# Mutations at the interface of a minibinder and an Erwiniaceae cysteine hydrolase

The starting design is a 93-residue minibinder that rests two helices against a cysteine hydrolase from Erwiniaceae, on a surface made mostly of loops. All structures and binding effects described here are computed, and experiments might show something different.

Target sequence: MTTLSATASQAPSIRTMSGATAINQLTANETALIVIDIQNEYFDGKMPIADGMKVLEQSRKLVDFAHAHAMPVFFVRHEGPADGPLFAKDHFLSEFHPELLPVEGDITITKPTPSSFVGTDLDAQLKAKGIKTLIVCGLMTHMCVSSTARDAVPLGYEVIIPQDATATRSLATWDNNVVDSKDLQRAALAAVADVFAEIKTTQQVLDLPVSR

Starting binder sequence: GFDGFDFSGLSEKERRRKRRRLYRFYYRALRRLMRYLAREGYSPLGEYQRIFFEWFRKNGEDYFEEYLRNPEAESEIIRRLLEEFLEYLRRRQ

The two are predicted to dock like this:
Amino acid sequence: MTTLSATASQAPSIRTMSGATAINQLTANETALIVIDIQNEYFDGKMPIADGMKVLEQSRKLVDFAHAHAMPVFFVRHEGPADGPLFAKDHFLSEFHPELLPVEGDITITKPTPSSFVGTDLDAQLKAKGIKTLIVCGLMTHMCVSSTARDAVPLGYEVIIPQDATATRSLATWDNNVVDSKDLQRAALAAVADVFAEIKTTQQVLDLPVSR
Amino acid sequence: GFDGFDFSGLSEKERRRKRRRLYRFYYRALRRLMRYLAREGYSPLGEYQRIFFEWFRKNGEDYFEEYLRNPEAESEIIRRLLEEFLEYLRRRQ
């Protein structure tokens, strides 16, 4: 029997109020890993992510875990127009970071918008493989990670986000201030967790029992 | 990045082209390596990918420059590059 903290009891998520139970195991042939947008633009380009290398290393652990259990791995990259300001097609900034690249058997999805499902065949590929649970990591927490999780749930998937395998950056606010990256990270994770994901650490994911 | 590689004396367009060719060359070498390591039973592949990246940053430039001079020999250049890396990997453990 688990006792909830007073803070958690006062502000429960919609998932909690609706009776959702924690995800406490994975079924290997129904689980896929989605690695979102670990691309050079976030390291060497116009949108550096201070915690980007930490995200890369945690995502590497998740990729190795997925391979060990024969779970499909989808590497997603955002690609803008060739002459565009960000993620330009045919520019090294739109390439995956060289320290974490797809290997044989991994699947690459190229997307034109934040959600990995919009304008792609990701859903069709996941359904063809019988996938029901997604582990979603990568960049950025409030943008492509969040939008992908928010699209995944209405399509029938359960979503796990390893919070330390995601990161974001500070953003200017409508009122001429700045929301700090740590505050935005926490808020974005809380918001997506309200309905669309269960938040874990990478280690918690790696420690889940895996059945076939 | 491959920040230690020589891009001096190049226009901005030439620098972008060379960097893109470098990333493609690296990726082709990595794919061939990862296929080999998987067949030989190495695990986890993520660690070997990290090790190869660090080694290539320090040792890959001469191979890449050779490729630039003779692109038709890419497969042979990559073979020699990977033989050197596999020797390094053996000595590491």

Binder helix 1 follows the target from Asp90 to Glu104, with a salt bridge at each end and tyrosines over Pro98 and Leu101 in between. Helix 2 meets target Pro98 through Leu101 and, together with the loop before it, reaches the target helix carrying Arg60 and Asp64. Each variant is made from the best design so far, and all mutations are in the binder.

## Arg20 to Tyr

Mutating Arg20 to Tyr in helix 1 makes predicted affinity much lower than that of the starting design. The arginine forms a salt bridge with target Asp90 and a hydrogen bond to its backbone. A neutral ring cannot preserve the charge pair, which may be why the variant has no reliable placement on the target.

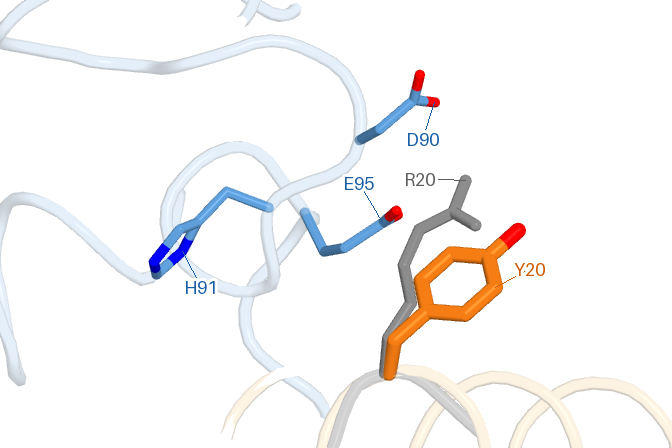
Arg20 to Tyr, overlaid on the earlier pose, with the old side chain gray, the new one orange, and target Asp90, His91 and Glu95 blue. The close-ups each come from a single predicted structure, whose polar contacts are dashed; only those that persist from model to model count as bonds in the text.

## Arg19 to Glu

With Arg19 changed to Glu, the design is predicted to bind much better. Both side chains lie against target Phe92, but the contacts around them shift. Binder Tyr23, one turn along helix 1, now touches target Glu95 and Phe96 and hydrogen-bonds to the Phe96 backbone, while binder Arg35 loses its packing against target Glu104. The charge reversal may let the helix sit more favorably along the loop. This variant becomes the best design so far.

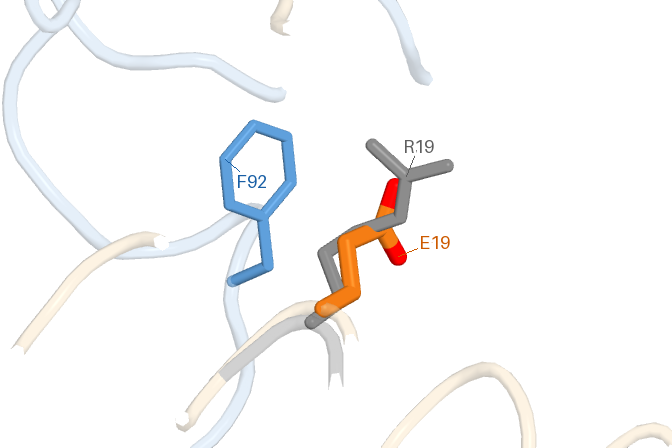
Arg19 to Glu beside target Phe92.

## Arg20 to Tyr alongside Glu19

Arg20 to Tyr, made in the Glu19 design, ranks far lower. Here the arginine has no salt bridge, but it still lies against target Asp90 and hydrogen-bonds to its backbone. The tyrosine variant cannot be positioned with confidence, suggesting that this bond helps hold helix 1 in place.

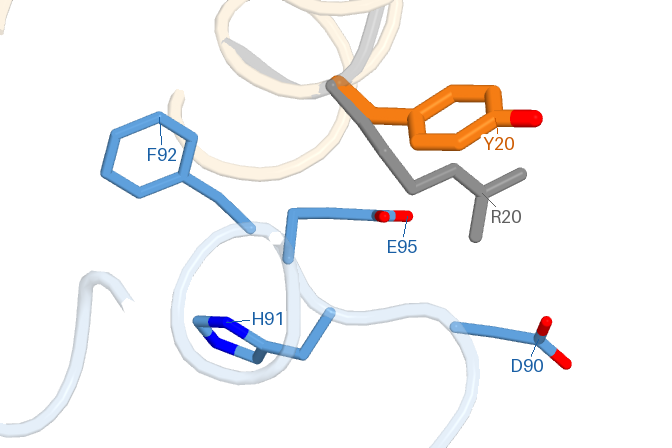
Arg20 to Tyr, superimposed on the earlier pose, with target Asp90, His91, Phe92 and Glu95.

## Arg20 to Tyr and Tyr26 to Phe

Combining Arg20 to Tyr with Tyr26 to Phe is computed to be strongly unfavorable. The pair removes the arginine that bonds to target Asp90 and the hydroxyl from a helix 1 ring covering target Pro98 and Leu101. No dependable bound arrangement emerges. Since Tyr20 alone already ranks far lower, this variant says little about Phe26.

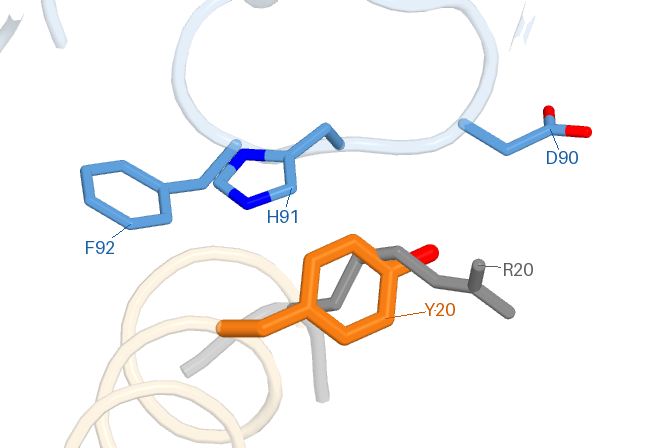
Arg20 to Tyr near target Asp90, His91 and Phe92.

## Arg16 to Glu

Changing Arg16 to Glu leaves predicted affinity essentially unchanged. This helix 1 residue keeps its contact with target His91 and adds a hydrogen bond to it. An exposed hydrogen bond competes with water, which could explain why it brings no net gain. Arg16 stays.

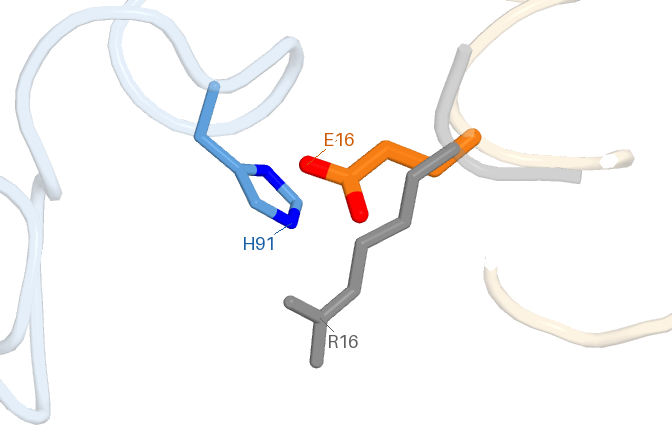
Arg16 to Glu next to target His91.

## Gln49 to Tyr

The Gln49 to Tyr variant is far inferior by the score. From helix 2, the glutamine nestles against target Leu100 and Leu101 and hydrogen-bonds to their backbone. Its slim amide can both donate and accept hydrogen bonds, and a bulky ring probably cannot reproduce that fit. The variant's position on the target is uncertain.

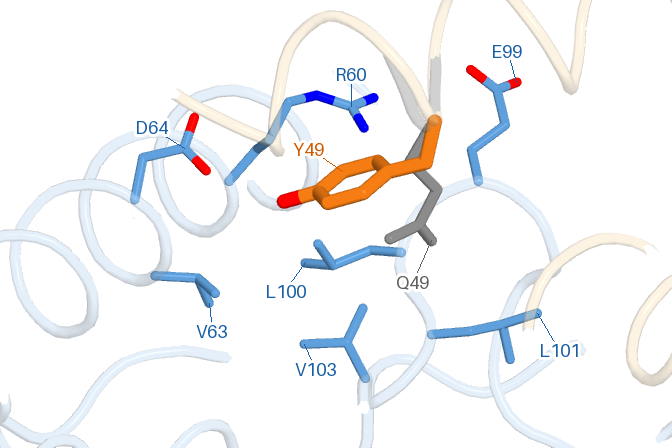
Gln49 to Tyr, overlaid on the earlier pose, among target Arg60, Asp64, Leu100, Leu101 and their neighbors.

## Glu19 to Asn

Predicted affinity is much lower when Glu19 is mutated to Asn. Contact with target Phe92 persists, but binder Tyr23 returns to target Asn40 and gives up Glu95 and Phe96, including the backbone hydrogen bond. This reverses the shift seen with Glu19 and suggests that the shorter amide does not support the same seating of helix 1.

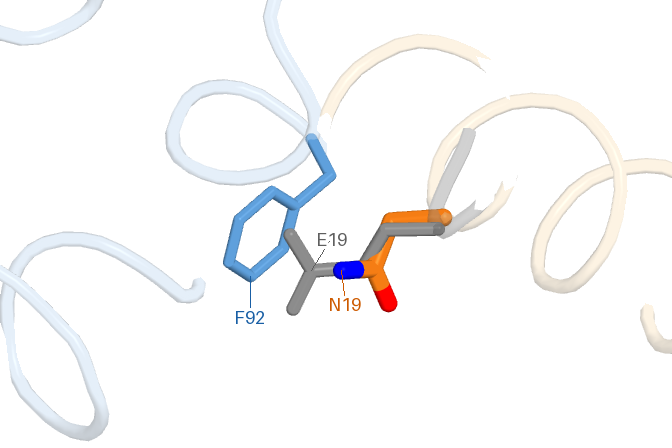
Glu19 to Asn beside target Phe92.

## Tyr26 to Phe

On its own, Tyr26 to Phe is predicted to bind much worse. The tyrosine rests on target Pro98 and Leu101, and removing just its hydroxyl leaves the complex poorly defined. Tyr26 hydrogen-bonds to the target Pro98 backbone in the starting design, so a polar role is plausible. That bond is absent in the Glu19 design, however, and the contacts do not fully explain the result.

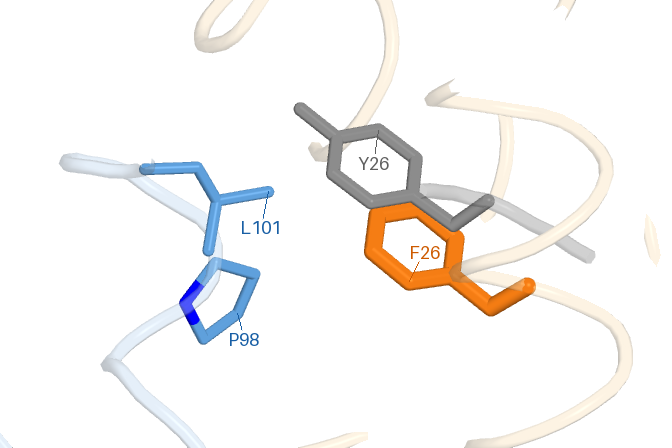
Tyr26 to Phe with target Pro98 and Leu101.

## Pro44 to Asn

Pro44 to Asn, in the loop leading into helix 2, ranks far below the best design so far. The proline sits against target Asp64, whereas the asparagine variant finds no convincing placement. Proline restricts the backbone, and its loss may loosen the turn that presents binder Gly46 for a backbone hydrogen bond to the same aspartate.

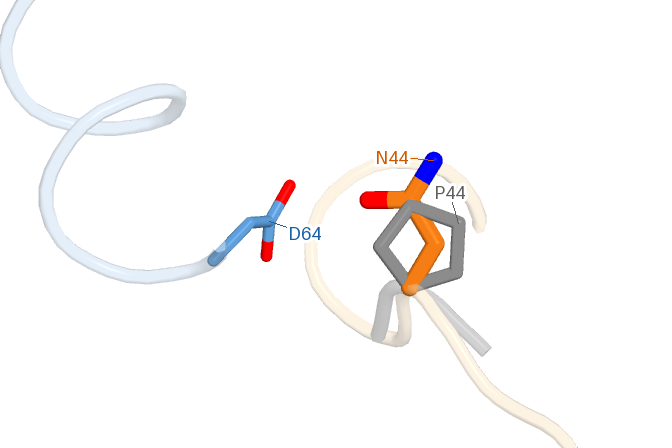
Pro44 to Asn, superimposed on the earlier pose, near target Asp64.

## Arg35 to Phe

Mutating Arg35 to Phe is computed to be highly unfavorable. The arginine ties helix 1 to target Glu104 through a salt bridge, while phenylalanine makes no consistent target contact. The likely cost is the loss of a charge pair with no hydrophobic packing in return.

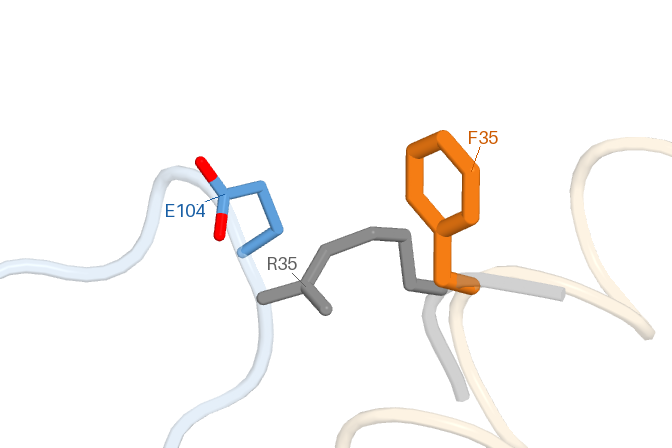
Arg35 to Phe near target Glu104.

## Pro44 to Glu and Phe53 to Ala

The variant carrying Pro44 to Glu and Phe53 to Ala has much lower predicted affinity, and its binding geometry is unresolved. Glutamate puts a negative charge where proline meets target Asp64. Alanine removes the helix 2 ring that covers target Pro98 and Glu99. Either repulsion or lost packing could contribute, and this variant does not separate them.

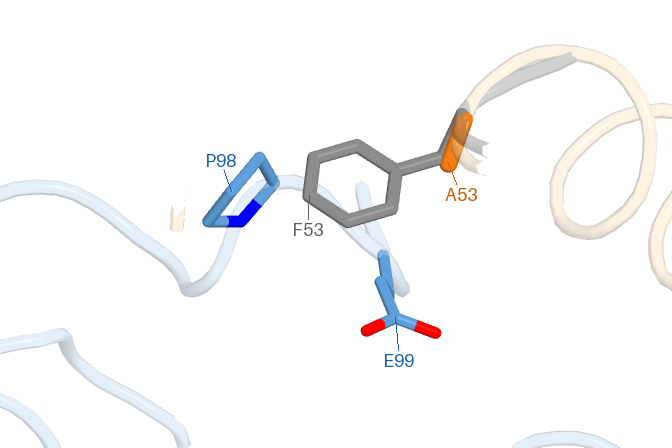
Phe53 to Ala, overlaid on the earlier pose, with target Pro98 and Glu99.

## Glu19 to Leu

Glu19 to Leu ranks lower, though by less than the asparagine variant. Leucine still touches target Phe92, and nothing changes elsewhere, so the contacts offer no explanation. Greater hydrophobicity next to this aromatic ring does not appear to be enough, and Glu19 is retained.

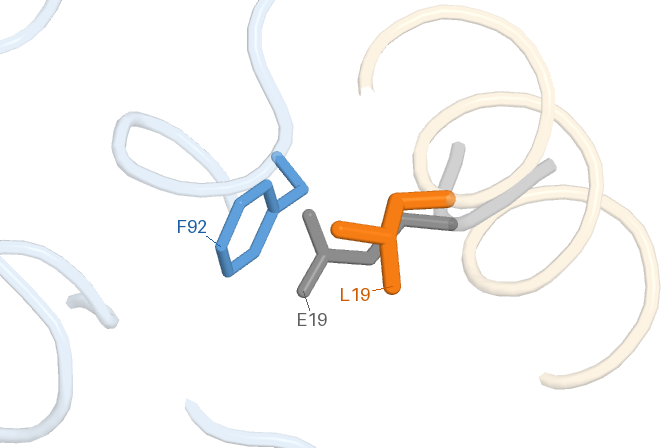
Glu19 to Leu beside target Phe92.

## Tyr27 to Lys

Changing Tyr27 to Lys gives much higher predicted affinity. The helix 1 tyrosine contacts target Leu101 and hydrogen-bonds to the Pro102 backbone. Lysine gives up that bond but keeps the Leu101 contact, and binder Arg16 gains a hydrogen bond to target His91. A flexible, positive side chain may suit this generally acidic loop, although it forms no salt bridge. The best design so far now carries Glu19 and Lys27.

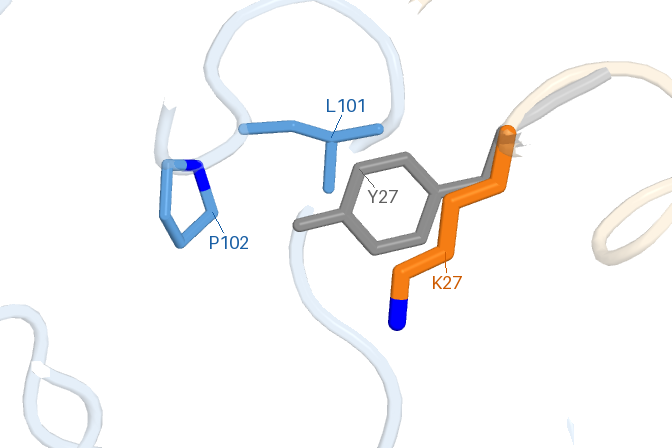
Tyr27 to Lys with target Leu101 and Pro102.

## Arg20 to Tyr and Leu30 to Met

Together, Arg20 to Tyr and Leu30 to Met are computed to be favorable. In the Lys27 design, Arg20 merely rests against target Asp90, without a hydrogen bond. Tyrosine spreads across target Asp90, His91 and Glu95 and hydrogen-bonds to Glu95. Further along helix 1, Met30 keeps leucine's contact with target Leu101, while binder Tyr26 loses its own.

Tyr20 may be acceptable here because the arginine has less to lose, or because Lys27 or Met30 lets the helix adjust. Neither new mutation is tested alone in this background, so neither can take the credit. Both are carried forward.

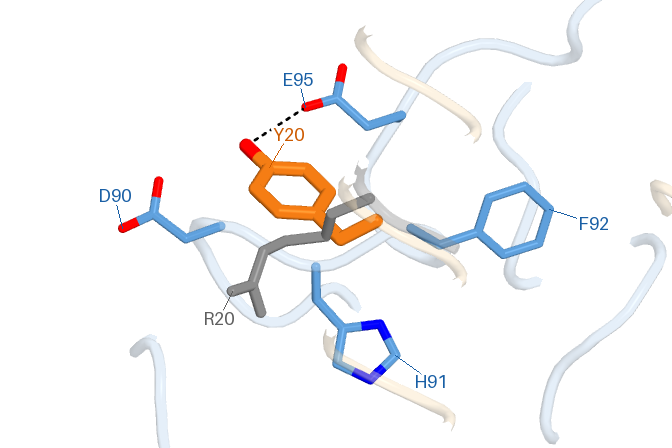
Arg20 to Tyr among target Asp90, His91, Phe92 and Glu95.

## Tyr26 to Ser and Phe53 to Arg

With Tyr26 to Ser and Phe53 to Arg, the design is predicted to bind far worse. Both original rings contact target Pro98, with Tyr26 bonding to its backbone and Phe53 also touching target Glu99. Serine is probably too short for that bond, and arginine is a poor substitute for a nonpolar ring. The variant lacks a trustworthy pose, and each mutation's share is unknown.

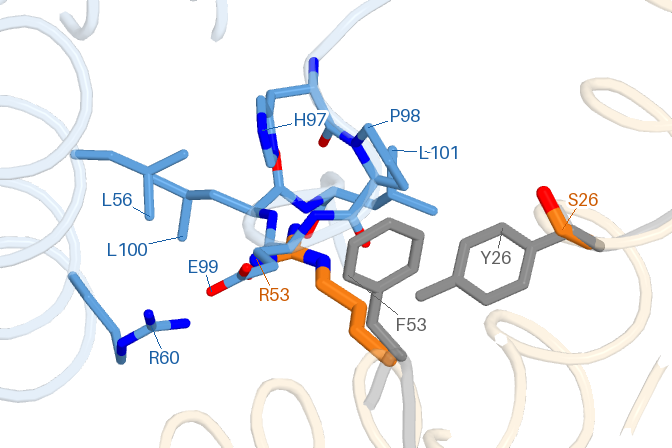
Tyr26 to Ser and Phe53 to Arg, overlaid on the earlier pose, with target Leu56, Arg60 and His97 through Leu101.

## Arg16 to Met and Glu47 to Asp

Arg16 to Met with Glu47 to Asp ranks about level with the best design so far. Methionine keeps the packing against target His91 without the hydrogen bond, again suggesting that a bond there adds little. In helix 2, Glu47 only grazes target Arg60 and Asp64, and aspartate just brushes Arg60. Neither mutation is kept.

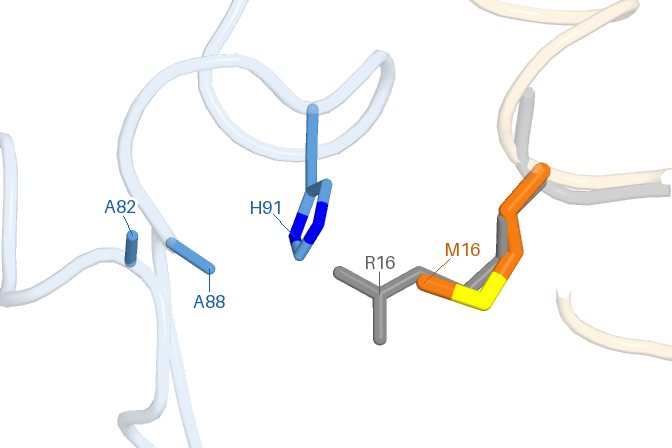
Arg16 to Met near target Ala82, Ala88 and His91.

## Arg50 to Tyr

By the score, Arg50 to Tyr is greatly inferior. The helix 2 arginine lies against target Arg60 despite their like charges. Tyrosine would remove that repulsion, yet the variant has no well-defined position. Arginines can stack their flat guanidinium groups, so the original contact may be useful, but the cause remains unclear.

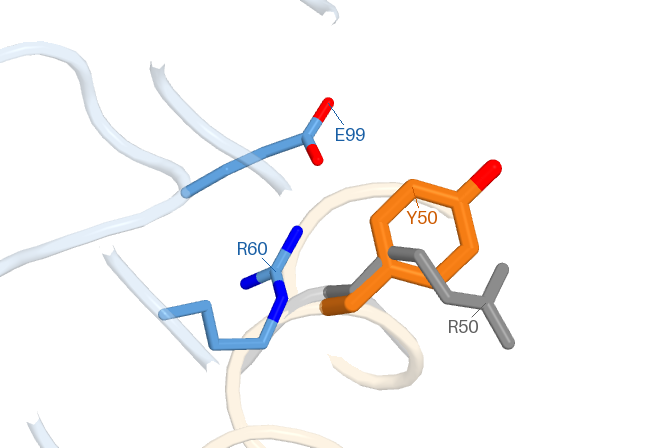
Arg50 to Tyr, superimposed on the earlier pose, with target Arg60 and Glu99.

## Glu19 to Met

Glu19 to Met is computed to be roughly neutral. Methionine maintains contact with target Phe92, although binder Tyr20 loses its hydrogen bond to target Glu95. A negative charge therefore seems unnecessary at position 19 in this background. Glutamate and methionine have similar reach and flexibility without arginine's positive charge, which may also set them apart from the shorter asparagine and branched leucine. Glu19 stays.

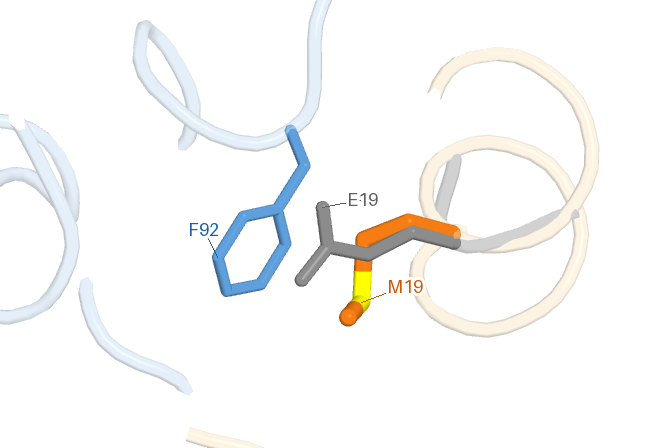
Glu19 to Met beside target Phe92.

## The design with Glu19, Tyr20, Lys27 and Met30

The best design overall combines Arg19 to Glu, Arg20 to Tyr, Tyr27 to Lys and Leu30 to Met, all in helix 1. It ranks far higher than the start, and its interface is predicted with confidence.

Final binder sequence: GFDGFDFSGLSEKERRRKEYRLYRFYKRAMRRLMRYLAREGYSPLGEYQRIFFEWFRKNGEDYFEEYLRNPEAESEIIRRLLEEFLEYLRRRQ

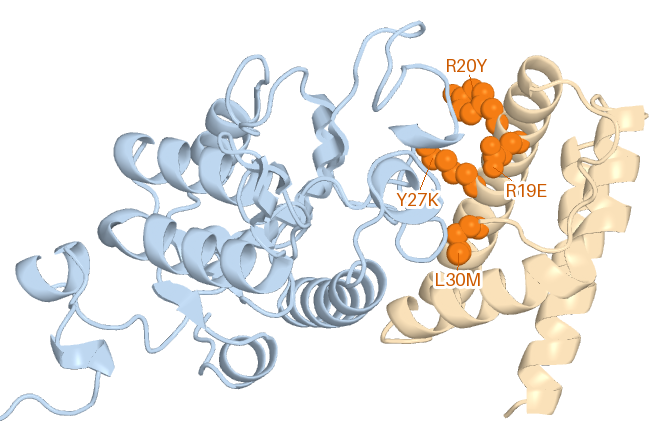
The final complex, with the target pale blue, the binder pale orange and the side chains that differ from the start as orange spheres.

## What the predictions favor against this target

At the center of the site, the predictions favor aromatic packing combined with hydrogen bonds to the target's loop backbone. Binder Tyr26 and Phe53 cover target Pro98, while binder Tyr23, Tyr26 and Gln49 bond to the backbone of target Phe96, Pro98 and Leu101, respectively. Binder Lys27 and Met30 lay flexible chains against target Leu101, with lysine strongly preferred to tyrosine at 27. Binder Pro44, the Gly46 backbone and Arg50 hold the neighboring target helix.

Near target His91 and Phe92, binder position 19 does best with a flexible chain lacking positive charge, such as glutamate or methionine, and position 16 tolerates varied chemistry. Position 20 depends on context: arginine is preferred where it hydrogen-bonds to target Asp90, and tyrosine is favored only in the company of Lys27 and Met30.

The predictions argue against removing the Tyr26 hydroxyl, putting tyrosine at 49 or 50, replacing Pro44, or using arginine, asparagine or leucine at 19. They also disfavor phenylalanine at 35 where arginine pairs with target Glu104, although that pair is not among the final contacts. Phe53 appears worth keeping, with the caveat that it is only ever replaced alongside another mutation.